Substitutions in a nanobody against a copper-binding protein

The target was a copper-binding protein from Rhodobacterales, possibly one domain of it. Its binding site combined beta strands with neighbouring loops.

Target sequence: MTISTRRQFLQLATGLLAAPALIRSAHAAGHVRLPVTIQNFAFAPADVELGAGDFVVFTNADGAPHTATANDGFFDSGRLNQGDSFEVRMTDAGEFTYFCQFHPNMTGVIRVT

Starting nanobody: QVQLQESGGGLVAAGGSLRLSCAASGNTFNIRIMGWYRQAPGKERELVASILSDGRTFYADSVKGRFTISRDNAKNTVYLAMASLKPEDTAVYYCAANAIYTDSSTGRKYQTGPYWGQGTQVTVSS

Structure prediction before any mutation:
Amino acid sequence: MTISTRRQFLQLATGLLAAPALIRSAHAAGHVRLPVTIQNFAFAPADVELGAGDFVVFTNADGAPHTATANDGFFDSGRLNQGDSFEVRMTDAGEFTYFCQFHPNMTGVIRVT
Amino acid sequence: QVQLQESGGGLVAAGGSLRLSCAASGNTFNIRIMGWYRQAPGKERELVASILSDGRTFYADSVKGRFTISRDNAKNTVYLAMASLKPEDTAVYYCAANAIYTDSSTGRKYQTGPYWGQGTQVTVSS
Repeated sequence: MTISTRRQFLQLATGLLAAPALIRSAHAAGHVRLPVTIQNFAFAPADVELGAGDFVVFTNADGAPHTATANDGFFDSGRLNQGDSFEVRMTDAGEFTYFCQFHPNMTGVIRVT
Repeated sequence: QVQLQESGGGLVAAGGSLRLSCAASGNTFNIRIMGWYRQAPGKERELVASILSDGRTFYADSVKGRFTISRDNAKNTVYLAMASLKPEDTAVYYCAANAIYTDSSTGRKYQTGPYWGQGTQVTVSS
């Protein structure tokens, strides 16, 4: 439904160019969907930065089940079996640390500006 | 979608206690997170406590040891027992809930919300 738009520096224009937008301007429509892969009992990347209104999409690539659960309770995927994914929109600015409830040493952080 | 109704706020002397309640109604089937936030005048809304459907709880440092969150899943109700209240606890307290749905076409899970209540005032006099 919602299209993903990638933003980089200060360019530009979608209807203007056929070229893929490696660059995202402040005027681009849509929000980023940042992938985080759960593999080898780790979140990859474990430390991500994004803007308010952007999404994080967790995908479990391990055979073992995992969760993505915020330490402040802001989000919780519940059990993700192999191949499952979980999407959450990060609406408030701040730093959101999180972990896997099944493997508490698996941790990550989402920084929202 | 999900509607939240807080109750239990009021005026209380410092050192006193209050118990807030929040009942969820509407499409409550998939609520996974319930919690309490508060907003004092001139400040941003801040998390006070949250509780997952499996009973795991989270507290802001400023309320640990004084506040207790609990939930009754059968009633879709979350409670905040507030003890040893201080003037700095004065705020509007908001109930919040988040739900998890699965997109039937992709199998992807996604979190909705937070859904917010209208707030209940807590005033702690010195």

All structures and effects on binding below were a model's estimates, plausible but never measured. Numbering runs sequentially along each chain, not by an antibody scheme, and residues belong to the nanobody unless marked as the target's. Each mutant was made from and compared with the current lead, initially the starting nanobody.

The first mutant carried Q111K in CDR3. The glutamine hydrogen-bonded to the backbone of target F74, D76 and E87 and lay against target F75, F86 and V88. The predicted verdict was strongly detrimental. Lysine kept the nonpolar contacts and the main-chain bond to target E87, but lost the bonds to the loop, and the pose shifted. Glutamine's amide, which both donates and accepts hydrogen bonds, probably suited this spot better than a charge.

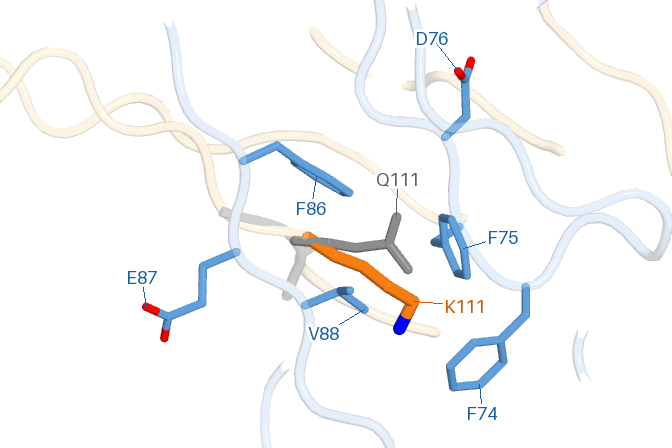
Q111K near target F74, D76 and F86, with the old side chain gray, the new one orange and target residues blue. Here and below, any dashes link polar atoms that lie close in one sampled model; the discussion ignores those that don't recur across predictions.

Y110I replaced a CDR3 tyrosine that rested on target E87. Predicted affinity improved, and this mutant became the current lead. Isoleucine only grazed that glutamate, so the contacts did not explain the gain.

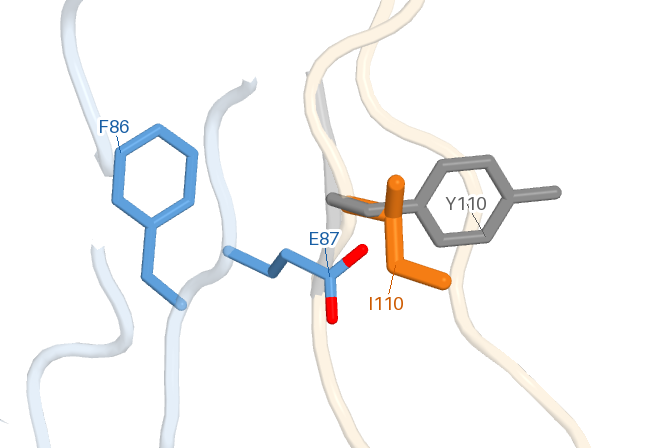
Y110I beside target F86 and E87.

F58Y, I100V and Q111L came together. F58 in CDR2 covered target N71, D72 and G73, I100 in CDR3 touched target F86, and Q111 bonded to the loop backbone. These substitutions yielded a much looser predicted binder, which could not be placed reliably. Leucine's side chain cannot form hydrogen bonds, a plausible cause that was not isolated.

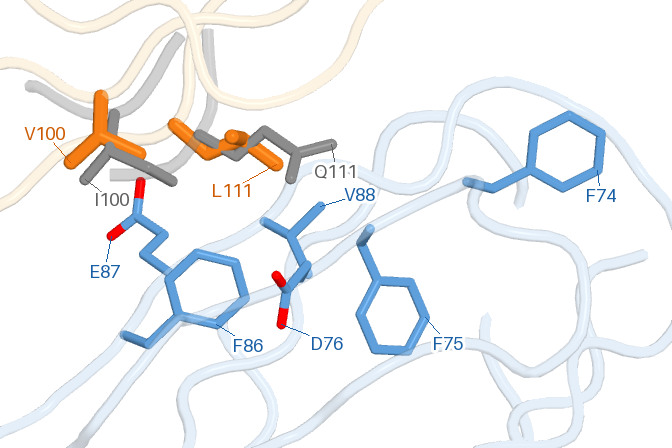
Q111L and I100V, laid onto the earlier pose, near target F74, D76 and F86.

I100F and I110M changed the CDR3 isoleucines next to target F86 and E87, respectively. The model judged the pair highly detrimental. F100 also reached target S77 and M110 met target E87, but R32 and L52 lost their packing against target D76, while R56 left target F99 for a salt bridge with that aspartate. The bulkier ring may have displaced neighbouring loops.

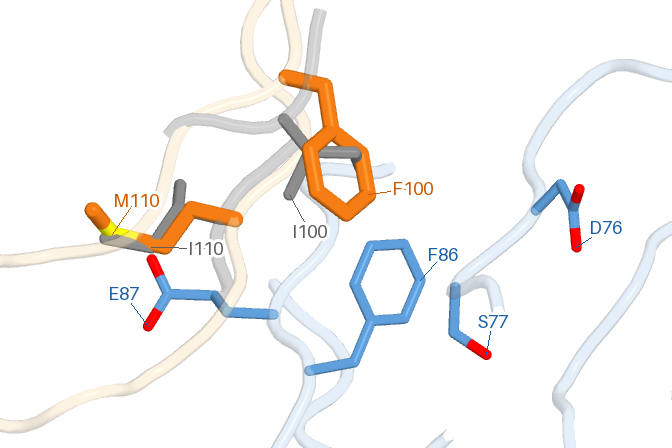
I100F and I110M near target S77, F86 and E87.

S50Q, I100H and K109E followed. S50 in CDR2 brushed target D72 and G73, and I100 touched target F86. K109 in CDR3 bonded to the backbone of target R79 and paired its main chain with target S85 and E87. Computed affinity fell sharply, and no dependable pose emerged. Glutamate could have been repelled by this acidic site, though any of the substitutions might have contributed.

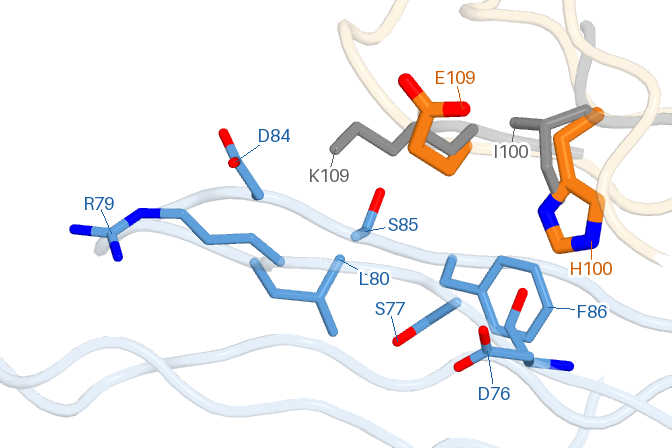
K109E and I100H, laid onto the earlier pose, near target R79, S85 and F86.

I33Q and S50N altered the CDR1 isoleucine lying against target G73 and F75 and the serine beside target D72. Together they gave a far looser binder in the model. Q33 and N50 bonded to the backbone of target G73 and D72, respectively, but position 33 lost target F75. The new hydrogen bonds apparently did not repay the cost, perhaps because polar groups must first shed water.

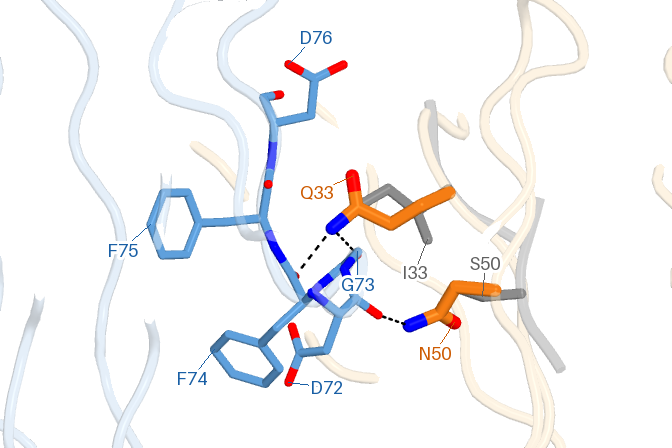
I33Q and S50N near target D72, G73 and F75.

I33L with S50N revisited the same residues and contacts. The predicted verdict was again strongly detrimental. N50 made the same bond, and leucine touched target G73 but missed target F75. Isoleucine's branched shape may have mattered beyond its hydrophobicity, although the shared asparagine could equally explain both results.

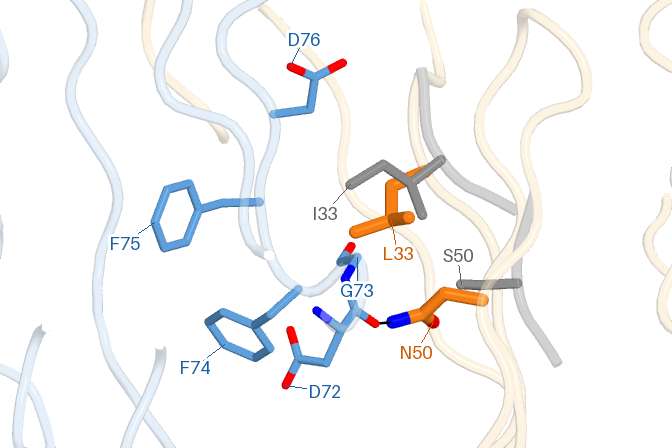
I33L and S50N near target D72, G73 and F75.

R32K, D54Q and R108W spanned all three CDRs. R32 formed a salt bridge with target D76, and D54 skimmed target Q101. R108 formed a salt bridge with target E87, bonded to target S85 and touched target V57. Predicted affinity diminished. The nanobody adopted a different pose, with K32 at target N71, Q54 bonded to target D72 and W108 against target E95 and R111. Losing the salt bridges may have released the original orientation.

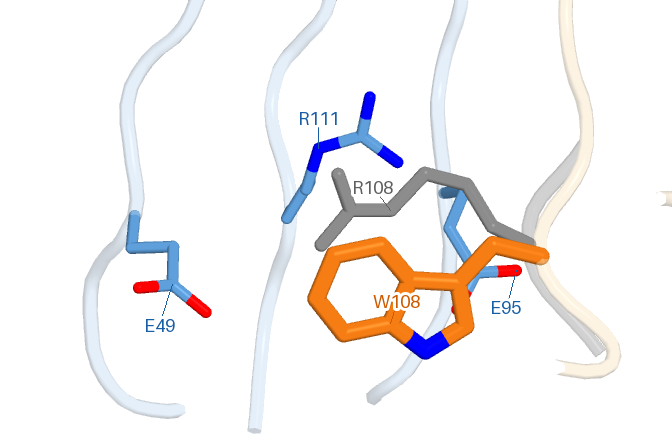
R108W near target E95 and R111, with the old binder laid onto the new pose.

R32F, R108L and Q111I put nonpolar groups in place of the partners of target D76, E87 and the loop backbone. The result was a much looser predicted binder with no trustworthy placement. Removing so much polar pairing probably left little to orient it.

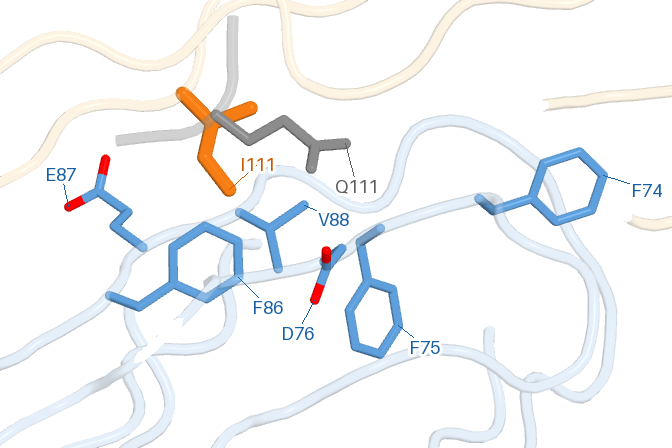
Q111I, laid onto the earlier pose, near target F74, D76 and F86.

L52N, D54G and R108L changed the CDR2 leucine against target D76, the aspartate near target Q101 and the arginine paired with target E87. The model rated this mutant detrimental. N52 hydrogen-bonded to target D76, G54 made no lasting contact, and L108 lay along target S85 to E87. Loss of the arginine's salt bridge was a plausible cause, even though K109 gained one with target D84.

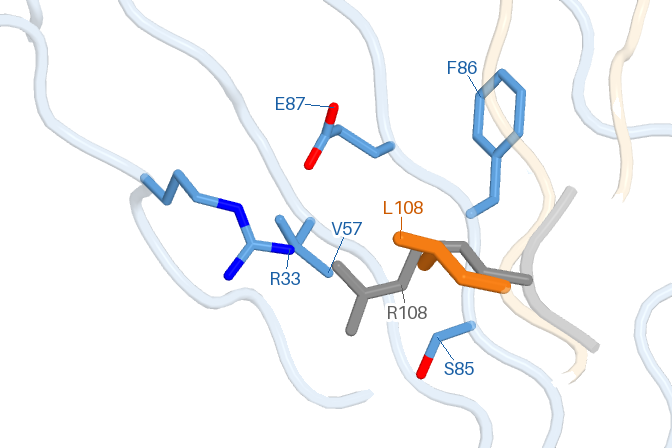
R108L near target V57, S85 and E87.

R32H, L52I and D54E replaced the arginine and leucine at target D76 and the aspartate near target Q101. Computed affinity rose, and all three were carried into the current lead. H32 hydrogen-bonded to target D76, I52 stayed against it, and F58 gained target T69. E54 brought a like charge close to target D76, so a better local fit may have outweighed some repulsion. No single substitution could be credited.

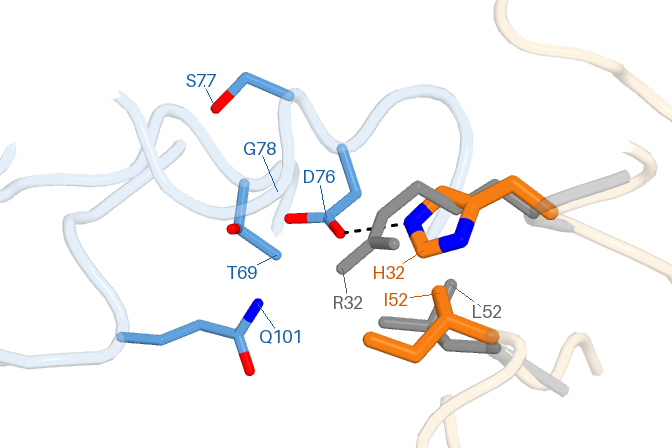
R32H and L52I near target T69, D76 and Q101.

R56K, K109D and I110M came next. R56 in CDR2 lay on target F99 and bonded to target Q101, K109 bonded to target R79, and I110 grazed target E87. The combination produced a far looser modelled binder. The pose shifted, K56 moved to target F102, M110 met target E87, and H32 lost target D76. D109 kept its main-chain pairing but lost target R79, suggesting that a short acid could not replace lysine's long hydrogen-bond donor.

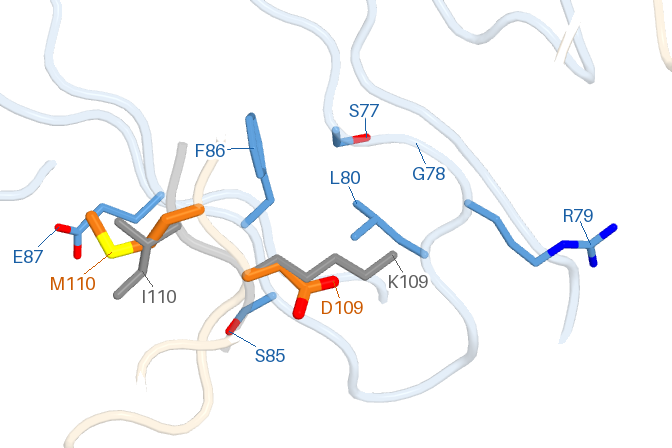
K109D and I110M near target R79, S85 and E87.

N98E changed a CDR3 asparagine in faint contact with target F74. The computed verdict was detrimental. Glutamate engaged that residue no better, while framework L47 lost target D72 and F58 lost target T69. An extra negative charge probably sat poorly beside this acidic loop.

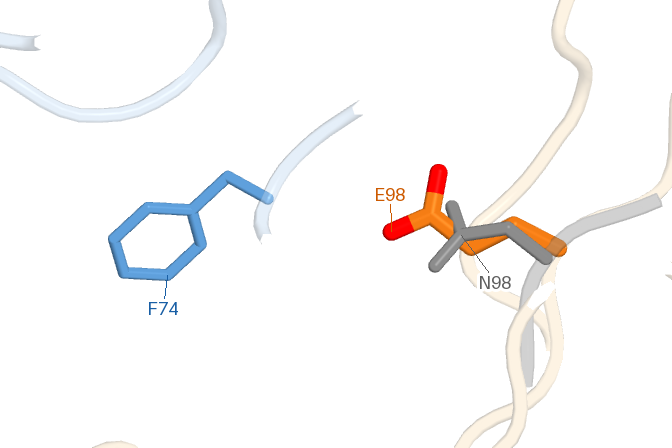
N98E beside target F74.

R56Y and F58W altered CDR2, where the arginine met target F99 and Q101 and the phenylalanine covered target T69 and N71 to G73. Expected affinity dropped below the current lead's. Y56 scarcely reached the arginine's partners, and W58 bonded to the backbone of target N71 but covered less of the loop. The thinner contact was a likely cause.

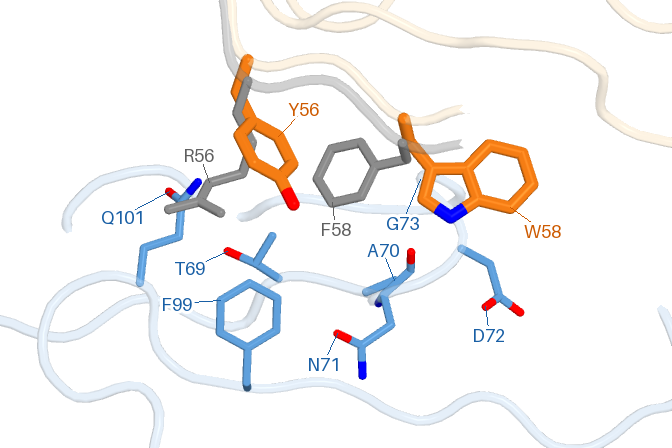
F58W and R56Y near target N71, D72, F99 and Q101.

F58L alone removed the ring from that same loop. It yielded a predicted binder about equivalent to the current lead and was not kept. Leucine touched target F99 instead, H32 switched to the backbone of target D76, and Y37 bonded to that of target D72. These adjustments may have compensated for the ring.

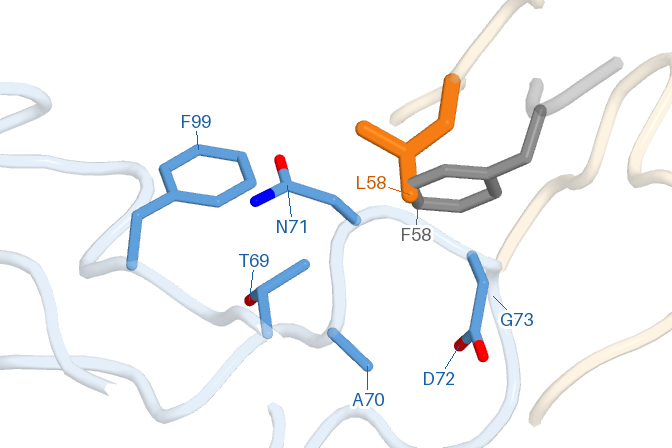
F58L near target N71, D72 and F99.

S50A and N98R changed residues that only brushed the site, the serine at target D72 and G73 and the asparagine at target F74. The predicted verdict was beneficial, and both were kept. A50 remained marginal, while R98 lay against target F74 and bonded to its backbone. A long, positive donor plausibly suited the loop where glutamate had not, though alanine's share was not isolated.

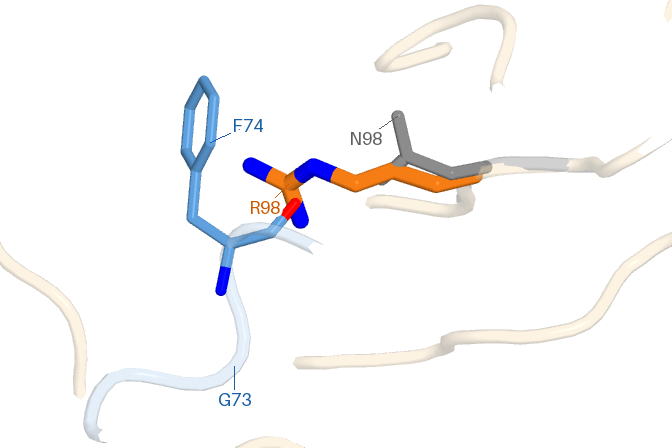
N98R near target G73 and F74.

This mutant was the best overall, carrying R32H, S50A, L52I, D54E, N98R and Y110I. It had a confidently modelled interface and was predicted to bind far better than the start.

Final nanobody: QVQLQESGGGLVAAGGSLRLSCAASGNTFNIHIMGWYRQAPGKERELVAAIISEGRTFYADSVKGRFTISRDNAKNTVYLAMASLKPEDTAVYYCAARAIYTDSSTGRKIQTGPYWGQGTQVTVSS

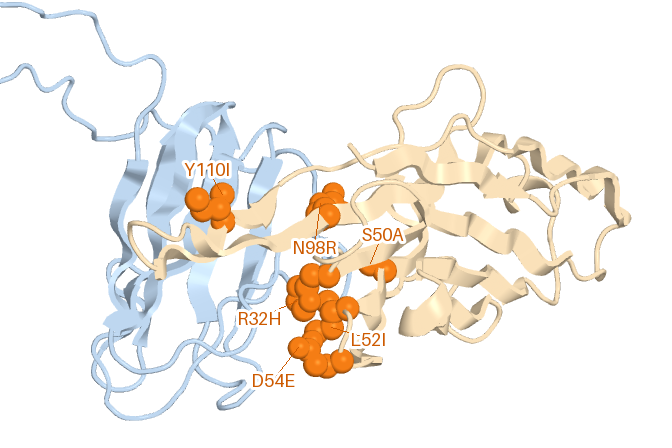
The final complex, with the target pale blue, the nanobody pale orange and side chains that differ from the start as orange spheres.

The predictions favored a CDR3 whose main chain paired with target S85 and E87, with glutamine at 111 and lysine at 109 bonding to loop backbone, arginine at 108 facing target E87, and isoleucine at 100 against target F86. Around target D72 to D76, they favored histidine at 32 with isoleucine at 52 and glutamate at 54, isoleucine at 33, and arginine at 98 with a small residue at 50. Arginine at 56 covered target F99 and Q101, and position 58 accepted phenylalanine or leucine.

Single substitutions argued against lysine at 111 and glutamate at 98. Less directly, combined ones argued against acids at 109, nonpolar residues at 108 or 111, rings at 100 and amides at 50. Across the site, the predictions tended to favor preserving existing backbone bonds and nonpolar fit over trading them for new hydrogen bonds.